Side-Chain Swaps in a Minibinder Against a Nocardia DUF4440 Protein

The starting design is a helical minibinder of 68 residues that rests mainly its second helix against the target, a DUF4440 domain-containing protein from Nocardia. All structures and binding effects described here are computed predictions, not laboratory observations.

Target sequence: MPDTWSDPLDPVTEIEKAHALLATWLGSEAPRQIFDEFARTLHVAFTMVTIDGTTVDRAELLEGLPAARNSRPGLVIEISQARILVGTAELVVVRFLERHRLADAHTDRSVTAVLSVDEVRGFSWRALQETAVAD

Starting binder sequence: DEELSESTREELKELKKNFKKPYKRAKKSARKKAKKNGDSDEEFKRRFARRLVVIRSFFGPDAALILQ

This is the structural model for those sequences.
């Protein structure tokens, strides 16, 4: 009897995927496909609150990212301490640590995010807020 | 600026250096969009500022000092 279980929905995998795309875009002379793949992770109504406390919507994020291509050469983004705060069939609320690493230096952000669940696409990023973590 | 340590001053200098290229790109992109849309100077400045908000967010917490 064949196993009918398809890919399990794992929010941590999505968090890691989206940030790997972002790090590739910011950290290298990435091809346009990387930008397009990142854009597809975002819900149409996506908003975020930046570490500066400014709210940015999907269009604004995607309009600013082209100028940021390879602005942090060699950037690696590492995700850790992921916790599912709320999980429903339609939404997942997650908390995680987002580390931006360049060479021997790093900065950290604590993130709370809302992922929408789509039975066809899996997850899309509906909202997030970042808070800078003091050294 | 008189209250900053030497180490902090060097960090700000490096942030400004790394921010130069994306700053120029954001300005060029905003101007090209403004020309296509027929934007006023004020509309161009707003588009440019919003692009800088996005870019700055990826440079870490001290990046706000670049845009004073």
């Amino acid at each position: 009897m064949p196993d009918t279980w398809s890919d399990p929905l794992d929010p941590v995998t999505e968090i890691e995927k989206a940030h790997a795309l972002l790090a590739t875009w910011l950290g290298s002379e990435a091809p346009r496909q990387i930008f397009d793949e990142f854009a597809r992770t975002l819900h149409v109504a996506f908003t975020m609150v930046t570490i500066d406390g400014t709210t940015v919507d999907r269009a604004e994020l995607l309009e600013g990212l082209p100028a940021a291509r390879n602005s942090r050469p060699g950037l690696v983004i590492e995700i850790s301490q992921a916790r599912i705060l709320v999980g429903t069939a339609e939404l997942v609320v997650v908390r995680f640590l987002e580390r931006h690493r360049l060479a021997d230096a790093h900065t950290d952000r604590s993130v709370t995010a809302v992922l929408s669940v789509d039975e066809v696409r899996g997850f899309s990023w509906r909202a997030l807020q970042e808070t800078a973590v003091a050294d | 600026d008189e209250e900053l340590s030497e180490s902090t001053r060097e960090e700000l200098k490096e942030l400004k250096k790394n921010f130069k290229k994306p700053y120029k790109r954001a300005k060029k992109s905003a101007r090209k969009k403004a020309k296509k849309n027929g934007d006023s100077d004020e509309e161009f400045k707003r588009r440019f500022a919003r692009r800088l908000v996005v870019i700055r967010s990826f440079f870490g917490p001290d990046a706000a000092l670049i845009l004073q």

On the binder's second helix, V54 and F58 meet a leucine-rich patch of the target that includes L22, L26, L61 and L65. Binder F59 lies against target S71 and R72, while binder R50 and R56 form salt bridges with target E60 and D52, respectively. The binder's first helix adds contacts through P22 and R25. Each mutant is made from, and compared with, the current lead, which at first is this design.

1. The swap R50→L, in the second helix, leaves predicted affinity about the same. Leucine gives up the salt bridge with target E60 and a hydrogen bond to the backbone of target T55, and simply rests against E60. Those polar bonds may contribute little, or the new packing may offset their loss. R50 stays.

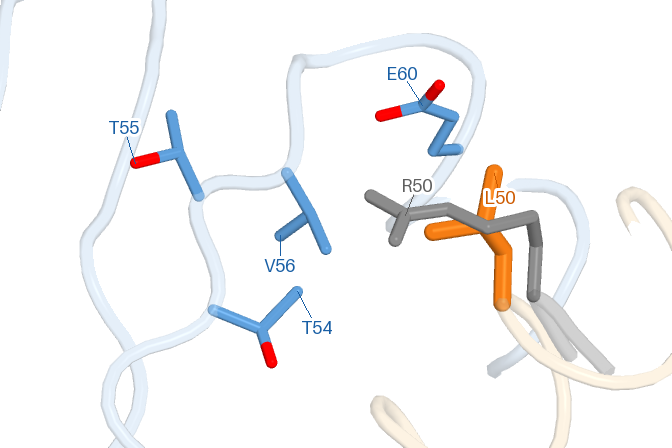
R50→L beside target T54, T55, V56 and E60, with the old side chain gray, the new one orange and target residues blue. Here and below, any dashes link polar atoms that lie close in one sampled model; a bond that most other predictions lack is treated as absent in the text.

2. With F59→D, predicted affinity is much lower. The ring's contacts with target S71 and R72 disappear, and aspartate only grazes target R109. Binder R56 also loses its salt bridge with target D52. The loop at S71 and R72 seems to favor a broad nonpolar partner over a small acid, despite the arginine's positive charge. The lead keeps F59.

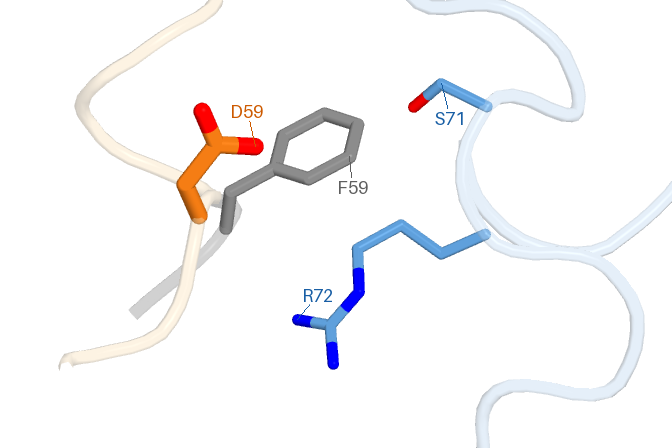
F59→D, shown with target S71 and R72.

3. V53→R makes no appreciable difference to predicted affinity and is not adopted. Arginine lies against target T54 as valine does, perhaps using the nonpolar stem of its side chain. Elsewhere, binder R50 and R56 lose their polar bonds to the target, and binder R25 nears the like charge of target R69, apparently at little net cost.

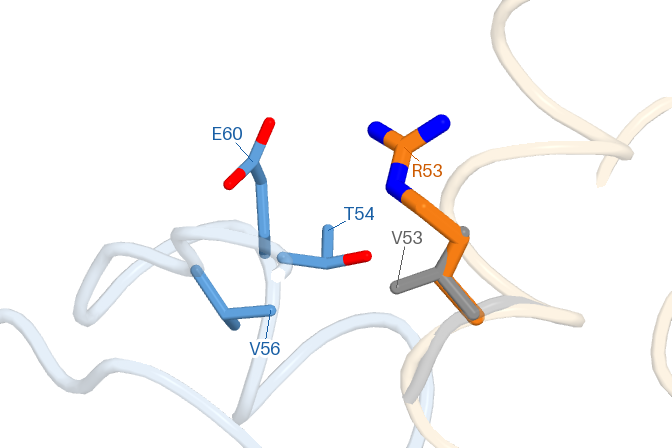
V53→R near target T54, V56 and E60.

4. The mutant V54→F has far lower predicted affinity and is discarded. Valine fits against target L61 and G64. Phenylalanine also reaches target V56 and L65, and binder K33 and R51 gain salt bridges with target E63, so lost contacts are not the explanation. Glycine lets a neighboring helix approach closely, and a bulky ring opposite G64 plausibly strains that fit.

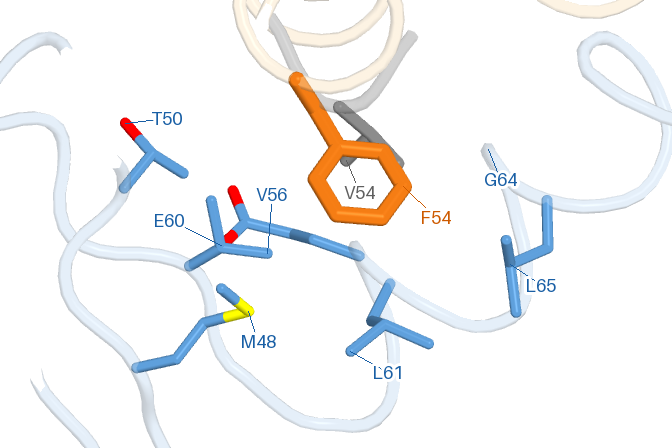
V54→F among target residues including V56, L61, G64 and L65.

5. In the first helix, P22→L gives much lower predicted affinity. Both residues contact target S71, so the contacts alone do not explain the drop. One possibility is that leucine is too large for the space beside this target loop. The current lead is unchanged.

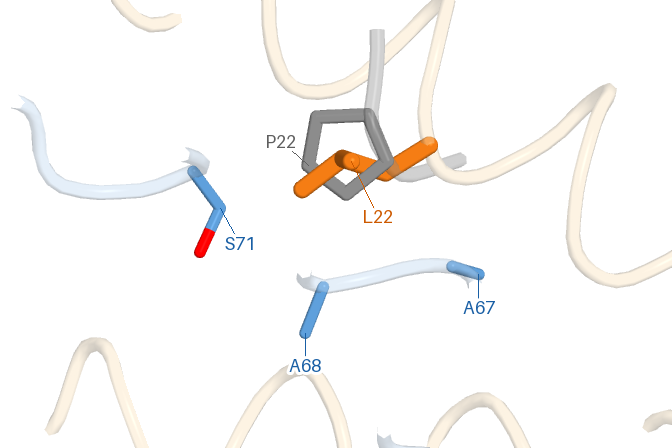
P22→L beside target A67, A68 and S71.

6. After R51→E, in the second helix, predicted affinity is lower. Arginine lies along target E63, whereas glutamate hardly reaches it. Placing one acid near another is probably unfavorable, and a new contact between binder F58 and target A68 does not make up the difference. R51 is retained.

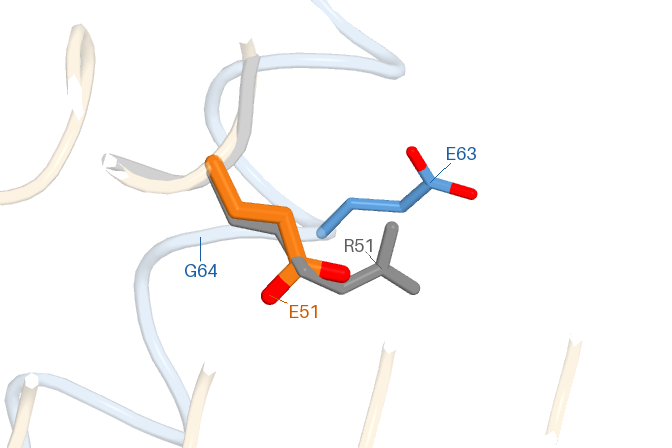
R51→E with target E63 and G64.

7. For V54→T, predicted affinity is far lower, and valine stays. Threonine has nearly the same shape and still meets target L61 and G64, while binder F58 gains a contact with target A68. The swap exchanges a methyl group for a hydroxyl, so the likely cost is burying a polar group against a nonpolar surface. Together with mutant 4, this suggests that both size and polarity matter here.

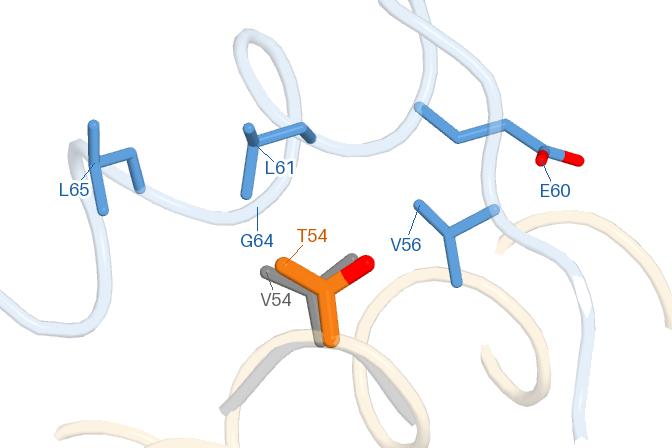
V54→T amid target V56, E60, L61, G64 and L65.

8. S57→R lowers predicted affinity and is set aside. Serine sits against target T50 and has a backbone hydrogen bond with target R109. Arginine keeps that bond but trades T50 for target M48 and R109, adding salt bridges to target E98 and E130 and a hydrogen bond to target H100. Repulsion from R109, or the cost of stripping water from a large charged group, may outweigh these gains.

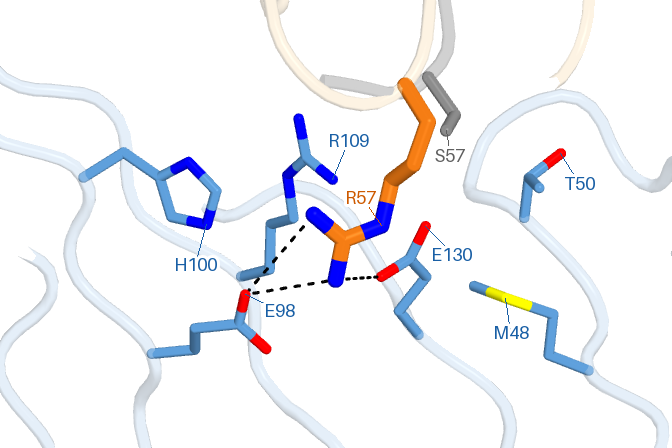
S57→R with target M48, T50, E98, H100, R109 and E130.

9. With F58→M, predicted affinity is higher, and this mutant becomes the current lead. Methionine keeps the contacts with target L22, L26 and L65 and the backbone hydrogen bond with target R72. Contact with target L61 is lost, as is the salt bridge from binder R56 to target D52. A flexible nonpolar chain may settle among the leucines more comfortably than a rigid ring.

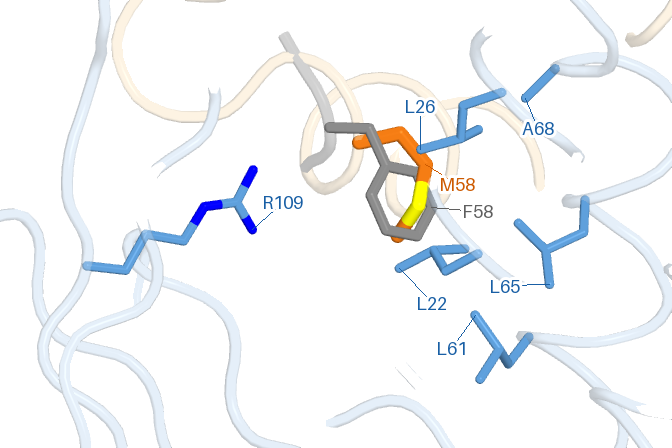
F58→M among target residues including L22, L26, L61 and L65.

10. The mutant V53→S, made on the lead carrying M58, has much lower predicted affinity and is dropped. Serine still contacts target T54 and adds a hydrogen bond to it. Binder R56 regains its salt bridge, and binder R50 settles against target E60. These gains do not account for the result. Since arginine is tolerated at position 53, serine may simply offer too little hydrocarbon surface to cover T54.

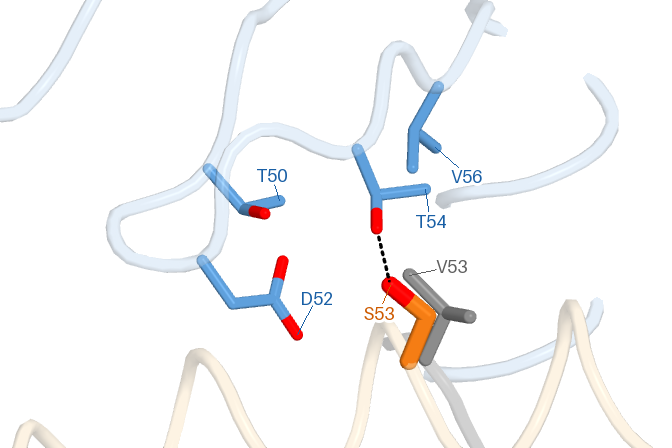
V53→S beside target T50, D52, T54 and V56.

11. At the same position, V53→M gives lower predicted affinity. Methionine reaches target V56 as well as T54, and binder R51 gains contact with target G64, but binder P61, in the third helix, parts from target T107. Length alone is an unlikely cause, given the arginine result, so methionine may instead shift how the binder sits. V53 remains.

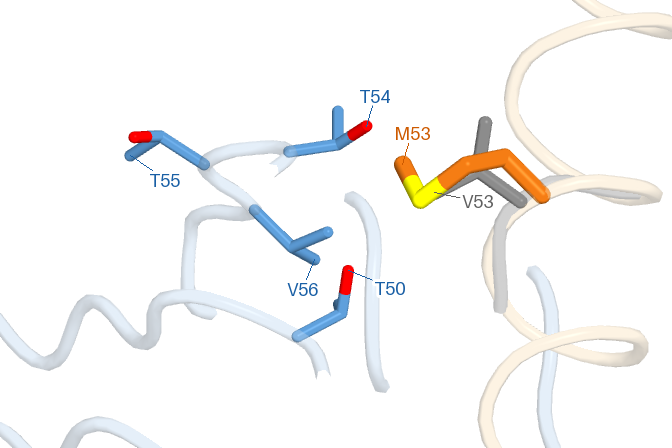
V53→M beside target T50, T54, T55 and V56.

12. In the first helix, P22→A gives higher predicted affinity, and A22 joins M58 in the current lead. Proline rests on target S71, whereas alanine only brushes target A67, A68 and S71, and binder N18 now lies against S71. A small side chain may let the helix settle against the loop, which would also fit the result with leucine. Alanine also suits a helix better than proline, but so does leucine, so that cannot be the whole reason.

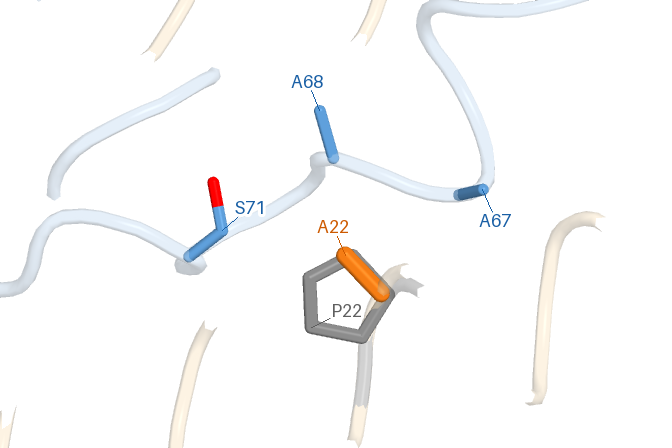
P22→A beside target A67, A68 and S71.

13. Earlier in that helix, E11→R leaves predicted affinity essentially level. Glutamate contacts target A103 and sits near the like charge of target D104, while arginine contacts target A105 instead. Removing the apparent repulsion brings no clear benefit, perhaps because water screens charges at the rim of the interface. E11 is kept.

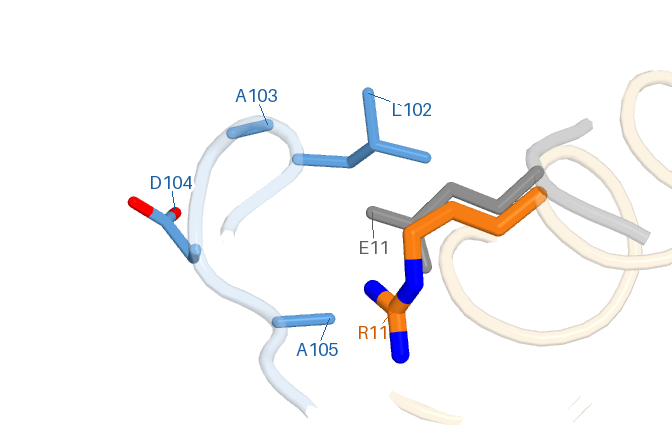
E11→R near target L102, A103, D104 and A105.

14. After I55→V, in the second helix, predicted affinity is about the same. In the current lead, isoleucine makes only glancing contact with target G64 and A67, and valine does likewise, so the extra carbon seems dispensable. New contacts from binder V54 to target L65 and from binder M58 to target A68 bring no evident gain. I55 stays.

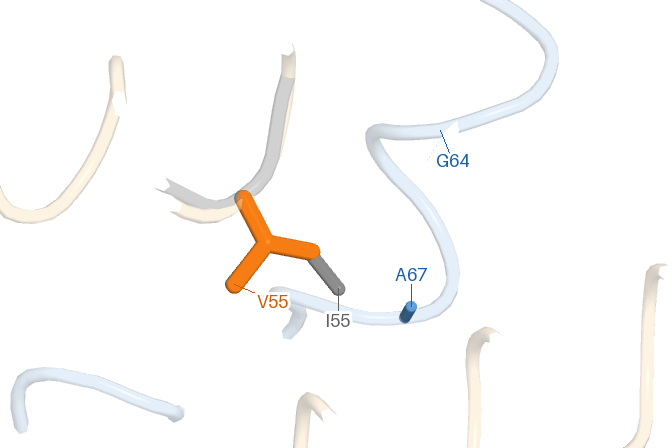
I55→V with target G64 and A67.

15. S57→A has little effect on predicted affinity and is not carried forward. Alanine preserves both the contact with target T50 and the backbone hydrogen bond with target R109. The serine hydroxyl therefore appears unnecessary, and the comparison with arginine suggests that small size is the useful property.

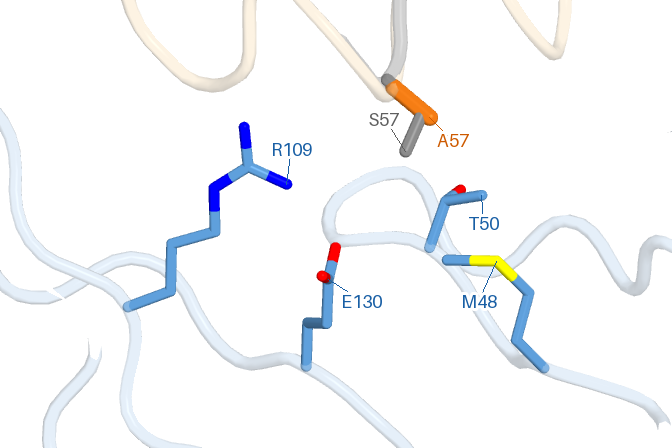
S57→A with target M48, T50, R109 and E130.

16. Near the start of the first helix, E6→P leaves predicted affinity roughly unchanged. Neither residue makes lasting contact with the target, and proline is generally easier to accommodate at the beginning of a helix than in its middle. The lead keeps E6.

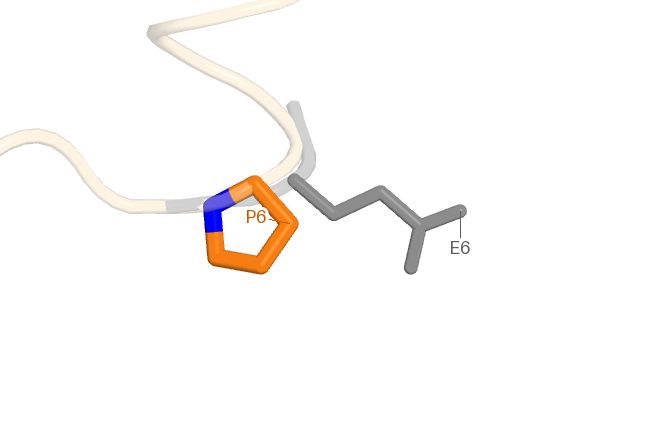
E6→P, with no target residue near enough to be drawn.

The best design overall is mutant 12, which carries F58→M and P22→A. Its predicted affinity is higher than that of the starting design, and its interface is modelled with confidence.

Final binder sequence: DEELSESTREELKELKKNFKKAYKRAKKSARKKAKKNGDSDEEFKRRFARRLVVIRSMFGPDAALILQ

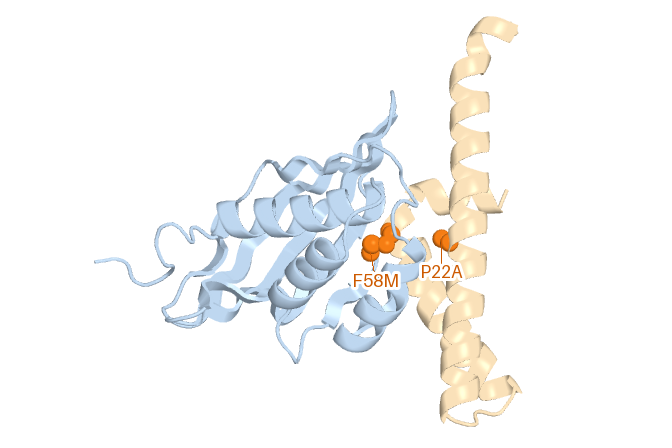
The final complex, with the target pale blue, the binder pale orange and the side chains from P22→A and F58→M as orange spheres.

The predictions favor a binder whose second helix presents a closely fitted nonpolar face, carried by positions 53, 54, 58 and 59. Position 54 does best with compact, nonpolar valine against target L61 and G64, and both an aromatic ring and a hydroxyl are very costly there. Position 58 prefers methionine to phenylalanine among the target's leucines, while position 59 strongly prefers phenylalanine to aspartate beside target S71 and R72. At position 53, valine or arginine serves against target T54, but methionine and especially serine are best avoided.

Around this core, the predictions favor small side chains: alanine rather than proline or leucine at binder position 22, and serine or alanine rather than arginine at 57. They disfavor an acid at binder position 51, opposite target E63, and are indifferent to the swaps tried at 6, 11, 50 and 55. Added salt bridges and hydrogen bonds are a poor guide to predicted affinity on this surface, where the size and nonpolar fit of each side chain appear to matter more.